Scientist: The target is an archaeal nucleotidyltransferase domain-containing protein, with this sequence: MDKREKIVQELRTFRKRMNKHYPIAELIFFGSIARGEFREDSDIDLIIVSEKFKGMNFIKRAARAYDYWVLDYPVDFLCYTPEEFEKRKRRIGLVAQALEEGMAV

The starting minibinder is: RAERIRSLPPDKQEEVKEQFQEFAQRVLGLEPSDDEGDVSAERLYFQLMEVARKKGPRAEKRAIRFVDDLLDAAQ

Structure prediction before any mutation:
Amino acid sequence: MDKREKIVQELRTFRKRMNKHYPIAELIFFGSIARGEFREDSDIDLIIVSEKFKGMNFIKRAARAYDYWVLDYPVDFLCYTPEEFEKRKRRIGLVAQALEEGMAV
Amino acid sequence: RAERIRSLPPDKQEEVKEQFQEFAQRVLGLEPSDDEGDVSAERLYFQLMEVARKKGPRAEKRAIRFVDDLLDAAQ
């Protein structure tokens, strides 16, 4: 199993763990690692969409996602409500890029 | 540090919250959302430190130094 496939399997486990408390509507793995362009210092890039993020500032959202992160990789979380995600899909930016080149987990 | 934040005047507490958000974006690599939430500067400090600790010892050291410098300047 190659490194990217192994990461995807670990991300599925992360989704299941987090989903118990923060139901995840979408989990999107993107960025250089998802494209197969590894560097030693590359971060895993993740979009996490959950209704439970409503009313939370972006720092708190990341803190809560980290509660479920056990992978031995650096990660960058992009945490949105479904409403925020739908808005960002329609404009130029990281979400549109992630949907174009990333993969749903 | 939490006590120093609580002791700041309200306008300084809002300035500190803005600085925490800037640090989170620029140093911790977080992306802002549309929803700010209604959060105290003290609570935001604890949330910032939770993220910094999880990112690793280097990020934690940077966050501690940033907060100390910010609070020294706010006095």
């Amino acid at each position: 199993m190659d490194k990217r496939e192994k990461i995807v399997q670990e991300l599925r486990t992360f989704r299941k763990r987090m989903n118990k408390h923060y139901p995840i509507a979408e989990l999107i793995f993107f960025g250089s690692i998802a494209r197969g362009e590894f560097r030693e210092d590359s971060d895993i890039d993740l979009i996490i969409v959950s209704e439970k993020f409503k009313g939370m500032n972006f720092i708190k959202r990341a803190a809560r996602a980290y509660d479920y992160w056990v992978l031995d990789y650096p990660v960058d979380f992009l945490c949105y409500t479904p409403e925020e995600f739908e808005k960002r899909k329609r404009r130029i930016g990281l979400v549109a890029q992630a949907l174009e080149e990333g993969m749903a987990v | 540090r939490a006590e120093r934040i609580r002791s700041l005047p309200p306008d300084k507490q809002e300035e500190v919250k803005e600085q925490f958000q800037e640090f989170a974006q620029r140093v911790l690599g977080l992306e802002p959302s549309d929803d700010e939430g209604d959060v105290s500067a003290e609570r935001l400090y604890f949330q910032l430190m939770e993220v910094a600790r999880k990112k690793g010892p280097r990020a934690e050291k940077r966050a501690i130094r940033f907060v100390d410098d910010l609070l020294d300047a706010a006095q």

Every structure and outcome here is a model's prediction, plausible but untested by experiment.

Is the binder with D to S at position 35 and L to I at position 44 worse at binding than the starting design?

Colleague: Yes, it's predicted to be far worse. In the binder's loop, D35 hydrogen-bonds to the backbone of target G55, which the shorter serine no longer does. On helix 3, L44 rests against target I59, while isoleucine only grazes it. Either loss could be responsible, and the starting design stays.

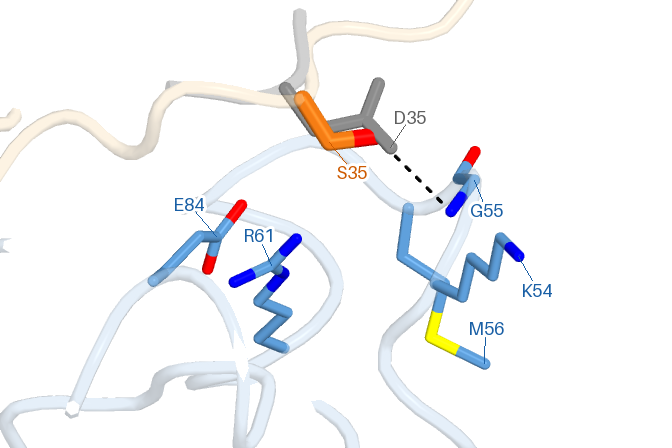
D to S at position 35 near target G55, R61 and E84, with the old side chain gray, the new one orange and target residues blue. The close-ups each come from a single predicted structure, whose polar contacts are dashed; some don't hold up in repeat predictions, and the text doesn't count them.

Scientist: Predict the consequence of S to T at position 33 and E to Q at position 36.

Colleague: Probably stronger engagement, making this the best design so far. Both sit in the binder's loop. S33 only skims the target, whereas threonine's extra methyl group may help it nestle against target R61, Y80 and E84. Position 36 still just brushes target N57. Elsewhere, binder E31 gains a salt bridge to target R88, though Q25 leaves target F58. Both mutations carry forward, with the credit undivided.

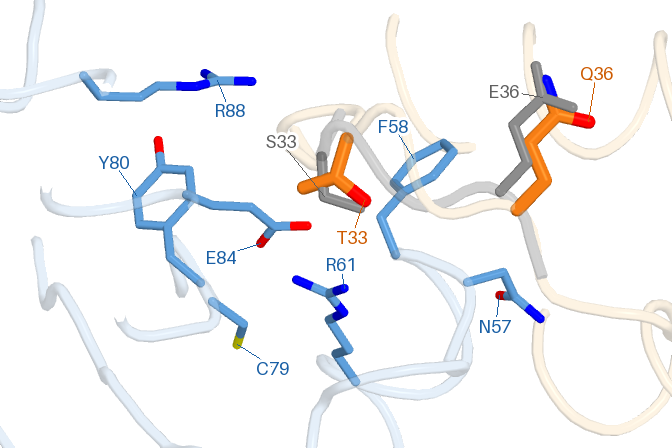
S to T at position 33 and E to Q at position 36, with target N57, R61, Y80 and E84.

Scientist: D to Y at position 35: good idea or bad idea?

Colleague: Bad idea; predicted binding drops sharply, and the model can't place the binder reliably. In the best design so far, D35 bonds to the target's G55 backbone and forms a salt bridge with its R61. A bulky, uncharged ring probably can't fill that role, so aspartate stays.

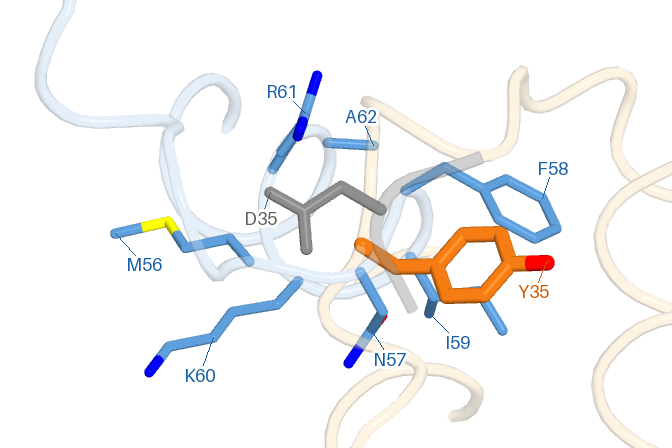
D to Y at position 35, laid onto the earlier pose near target M56, N57 and R61.

Scientist: Are P to M at position 32 and L to I at position 48 bad news for binding?

Colleague: Yes, very bad news in the prediction, and both are dropped. Binder P32 lies against target F58, with its backbone bonded to target R88, while L48 on helix 3 hardly reaches target I59. The variant has no trustworthy pose. Losing proline's rigidity might loosen the loop, but neither mutation is isolated.

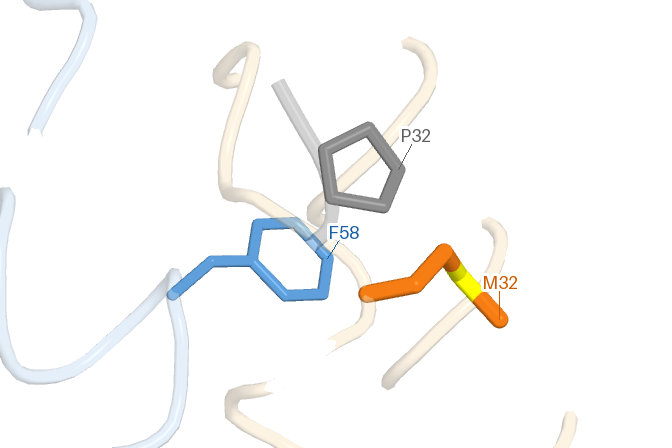
P to M at position 32, laid onto the earlier pose beside target F58.

Scientist: Classify L to M at position 44 with L to I at position 48: enhancing, neutral or detrimental?

Colleague: Detrimental to predicted affinity, so both leucines stay. Methionine keeps leucine's contact with target I59, and binder I48 and Q47 now press against that residue too. The contacts don't explain the decline.

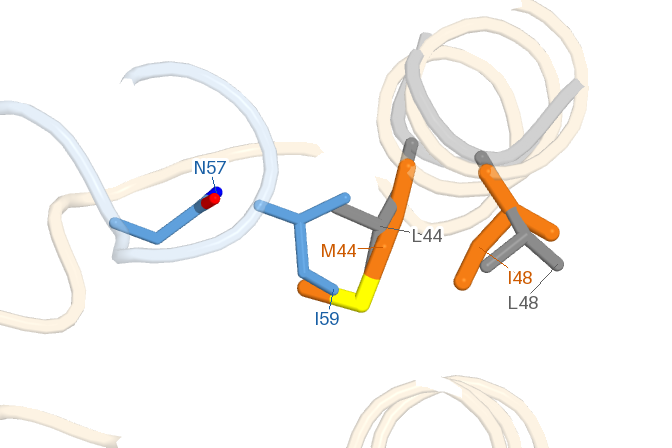
L to M at position 44 and L to I at position 48, with target N57 and I59.

Scientist: Do L to I at position 30 and E to I at position 50 help or hurt?

Colleague: They're predicted to hurt badly, and neither is kept. The binder's loop residue L30 covers target F58, I59 and A62, and isoleucine misses I59. On helix 3, I50 still touches target A63 but lacks glutamate's salt bridge to R64. Isoleucine branches close to the backbone, which might fit poorly at either site.

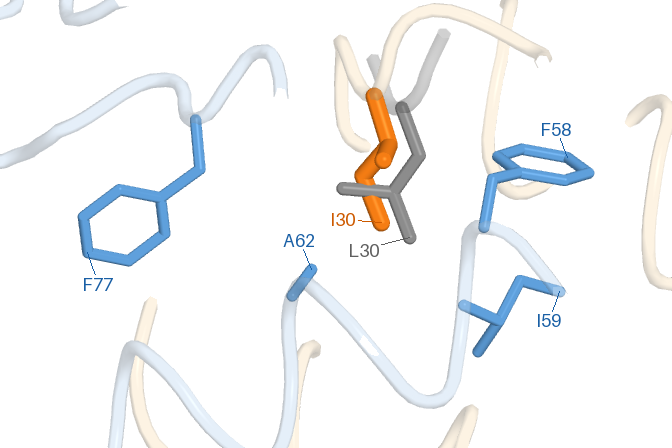
L to I at position 30, with target F58, I59 and A62.

Scientist: Is the design with T to M at position 33 and V to I at position 51 worse than the best design so far?

Colleague: Yes, far worse by prediction, with no dependable pose. Binder T33 fits against target R61, Y80 and E84, and V51 on helix 3 against target A62, A63 and Y66. Both replacements are larger, so crowding at either site is plausible. Threonine and valine remain.

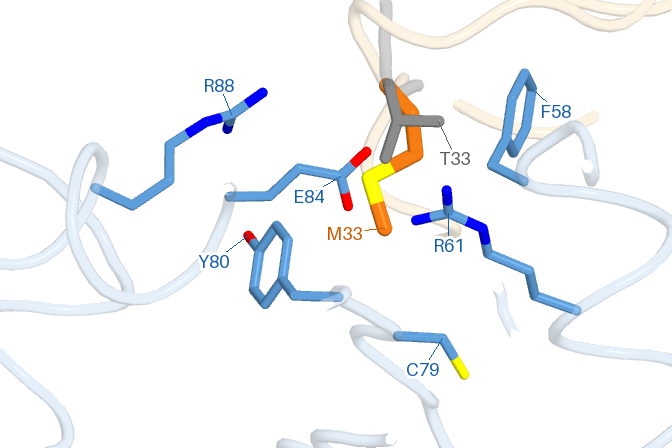
T to M at position 33, with target R61, Y80 and E84.

Scientist: What do you predict for L to I at position 44 with E to Q at position 50?

Colleague: Probably much weaker engagement, so both are discarded. The model finds no convincing arrangement. Binder L44 normally meets target I59, and E50 pairs with target R64 through a charge that glutamine lacks. Isoleucine at 44 has now appeared in two much poorer designs, which is suggestive, though it had company each time.

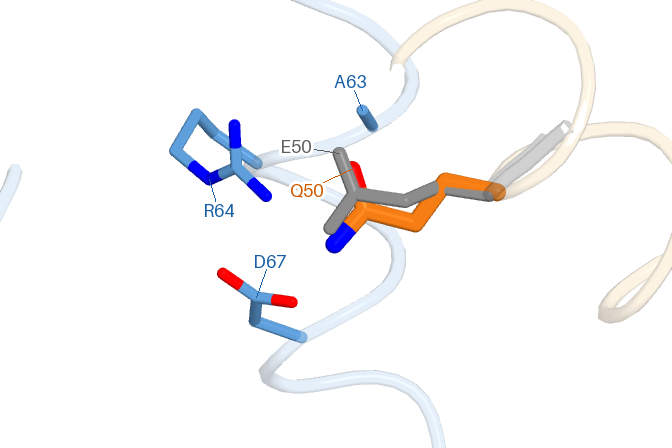
E to Q at position 50, laid onto the earlier pose near target A63, R64 and D67.

Scientist: Q to R at position 19 plus Q to D at position 47: good idea or bad?

Colleague: Good idea; predicted affinity rises, and both enter the best design so far. Position 19, on helix 2, has no lasting target contact either way. On helix 3, D47 gives up glutamine's hydrogen bond to target N57 but stays against K60, whose positive charge may favor an acid. Binder Q21 now bonds to N57, and D35 trades its salt bridge for backbone bonds to target R61 and E84. Neither mutation can claim the gain alone.

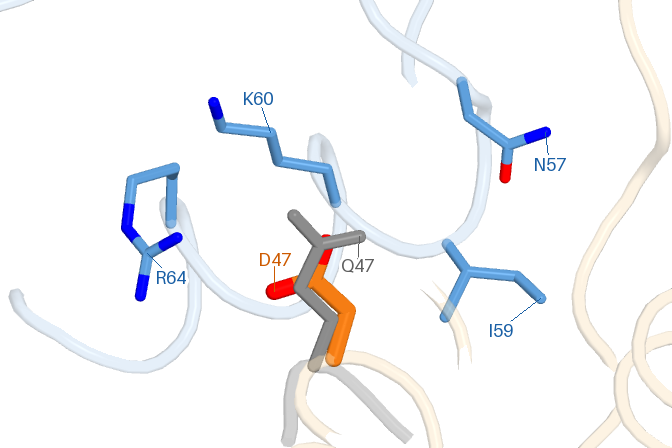
Q to D at position 47, with target N57, K60 and R64.

Scientist: Is E to D at position 31 bad news?

Colleague: No, it's predicted to be neither good nor bad. The shorter acid keeps the loop's salt bridge to target R88 and adds a hydrogen bond to target Y80. However, binder T33 slips off target R61, and D35 loses its new backbone bonds. The changes may cancel out, and E31 stays.

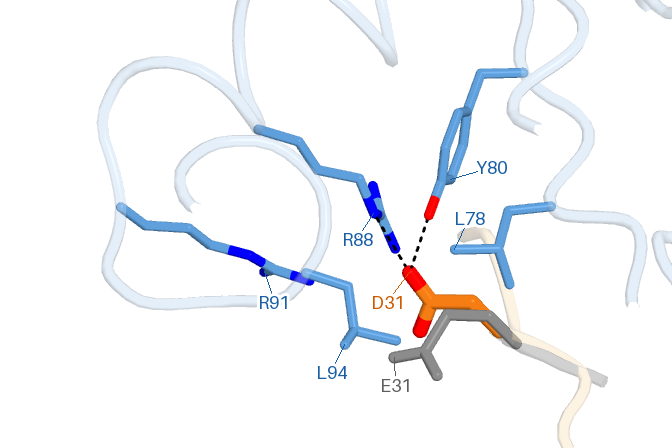
E to D at position 31, with target L78, Y80 and R88.

Scientist: How would you classify L to A at position 30 with D to E at position 35?

Colleague: Detrimental in the model, so neither carries forward. Alanine retains target F58 but can't reach I59 or A62. E35 keeps the bond to target G55 and forms a salt bridge with R61, but loses aspartate's backbone bonds to R61 and E84. Binder Q21 and Q36, both bonded to target N57 in the best design so far, let go of it. The longer acid may be displacing the loop.

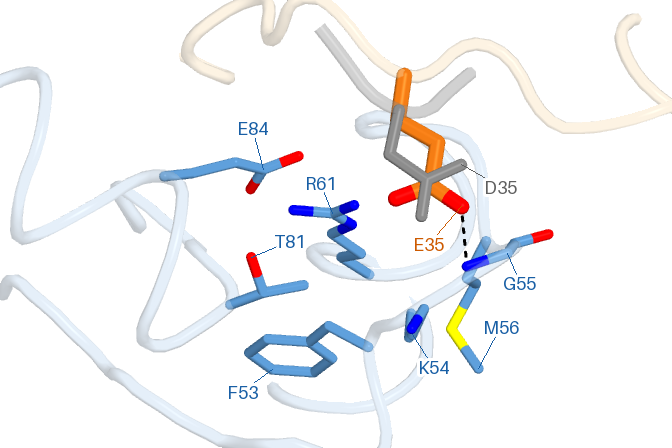
D to E at position 35, with target K54, G55, R61 and E84.

Scientist: Does A to V at position 24 help or hurt?

Colleague: It hurts predicted binding greatly, so alanine stays. Both side chains reach from helix 2 to target F58 and I59. With valine, a few contacts appear elsewhere, but binder Q21 and Q36 lose their hydrogen bonds to target N57. I infer that the spot is tight and extra bulk shifts the binder.

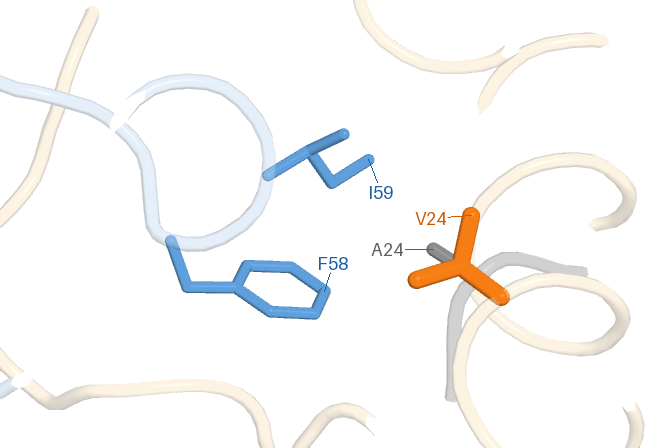
A to V at position 24, with target F58 and I59.

Scientist: Does E to Y at position 50 make a worse binder than the best design so far?

Colleague: No, it's predicted to be better, and it takes over. Glutamate pairs with target R64 but also sits near the negatively charged D67. Tyrosine keeps the contact with target A63 and hydrogen-bonds to D67, probably turning a repulsion into an attraction. Binder D34 also gains a salt bridge to target R88. So losing the R64 pairing is unlikely, by itself, to explain the isoleucine and glutamine designs.

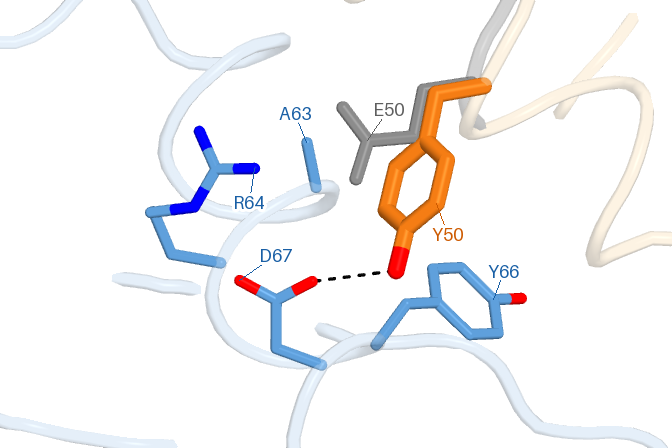
E to Y at position 50, with target A63, R64 and D67.

Scientist: What should follow from Q to R at position 21 and Q to E at position 36?

Colleague: Probably no change in engagement, and both glutamines stay. On helix 2, R21 still leans on target F58, but both positions lose their hydrogen bonds to target N57. Binder D35 regains its salt bridge with target R61, which might compensate. Those N57 bonds look dispensable here, so their loss may not be the whole story for valine at 24.

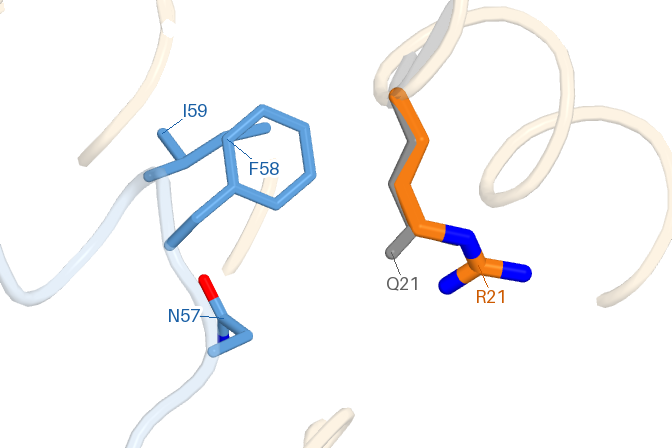
Q to R at position 21, with target N57, F58 and I59.

Scientist: L to A at position 30, on its own: good idea or bad?

Colleague: Neither, really. Predicted binding holds steady, and leucine is retained. Alanine again keeps only target F58, giving up I59 and A62, while binder E31 picks up target Y80. That points to glutamate at 35 as the trouble in the earlier pair, although the background now includes Y50. It also suggests that missing I59 doesn't explain the design with isoleucine at 30.

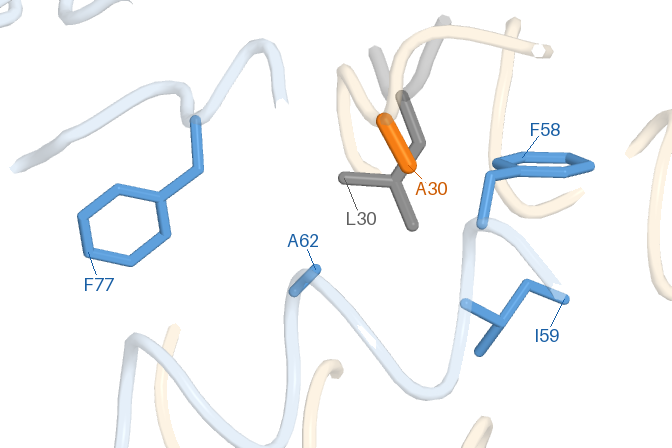
L to A at position 30, with target F58, I59 and A62.

Scientist: Is D to F at position 47 bad news?

Colleague: Yes, the predicted loss is large, and no credible pose emerges. In the best design so far, D47 sits against target I59 and K60 and forms a salt bridge with R64. Phenylalanine puts a large, uncharged ring by those basic side chains, a likely mismatch. Aspartate stays.

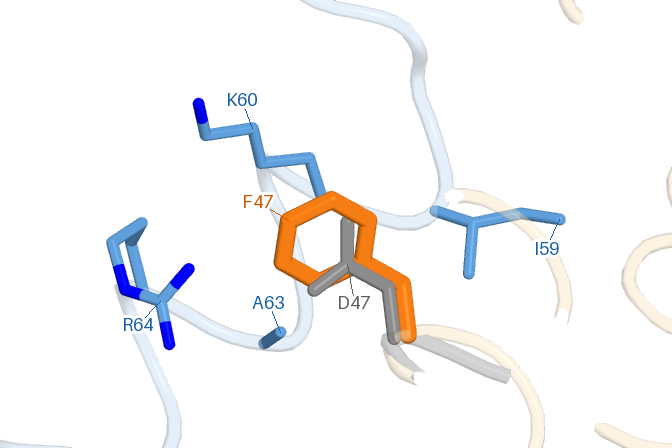
D to F at position 47, laid onto the earlier pose near target I59, K60 and R64.

Scientist: Which design comes out on top?

Colleague: The one with Q to R at position 19, S to T at 33, E to Q at 36, Q to D at 47 and E to Y at 50. It has a confidently modelled interface and is predicted to bind far better than the start: RAERIRSLPPDKQEEVKERFQEFAQRVLGLEPTDDQGDVSAERLYFDLMYVARKKGPRAEKRAIRFVDDLLDAAQ

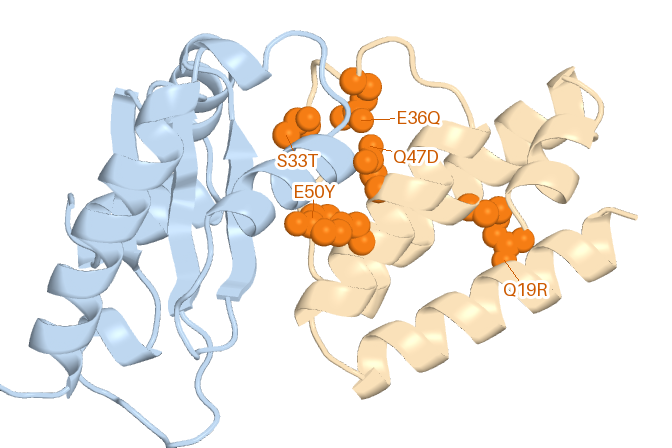
The whole final complex, with the target pale blue, the binder pale orange and side chains that differ from the start as orange spheres.

Scientist: What does this target want from a binder?

Colleague: The predictions favor a close nonpolar fit along the target helix from F58 to Y66, supplied by binder A24, P32, L44 and V51. Position 24 should stay small, while 30 tolerates leucine or alanine. The evidence for 32, 44 and 51 comes only from paired mutations.

Around that patch, they favor matched polar groups. The binder's loop does well with an acid at 31 for target R88, a compact threonine at 33 by R61 and Y80, and aspartate at 35 for the G55 backbone. Helix 3 does well with aspartate at 47 by target K60 and R64, and tyrosine at 50 for D67. Its K55 also pairs with target D76, though that position is never varied.

They argue against added bulk at 24, aromatic rings at 35 or 47 and, less certainly, a longer acid at 35 or isoleucine at 44.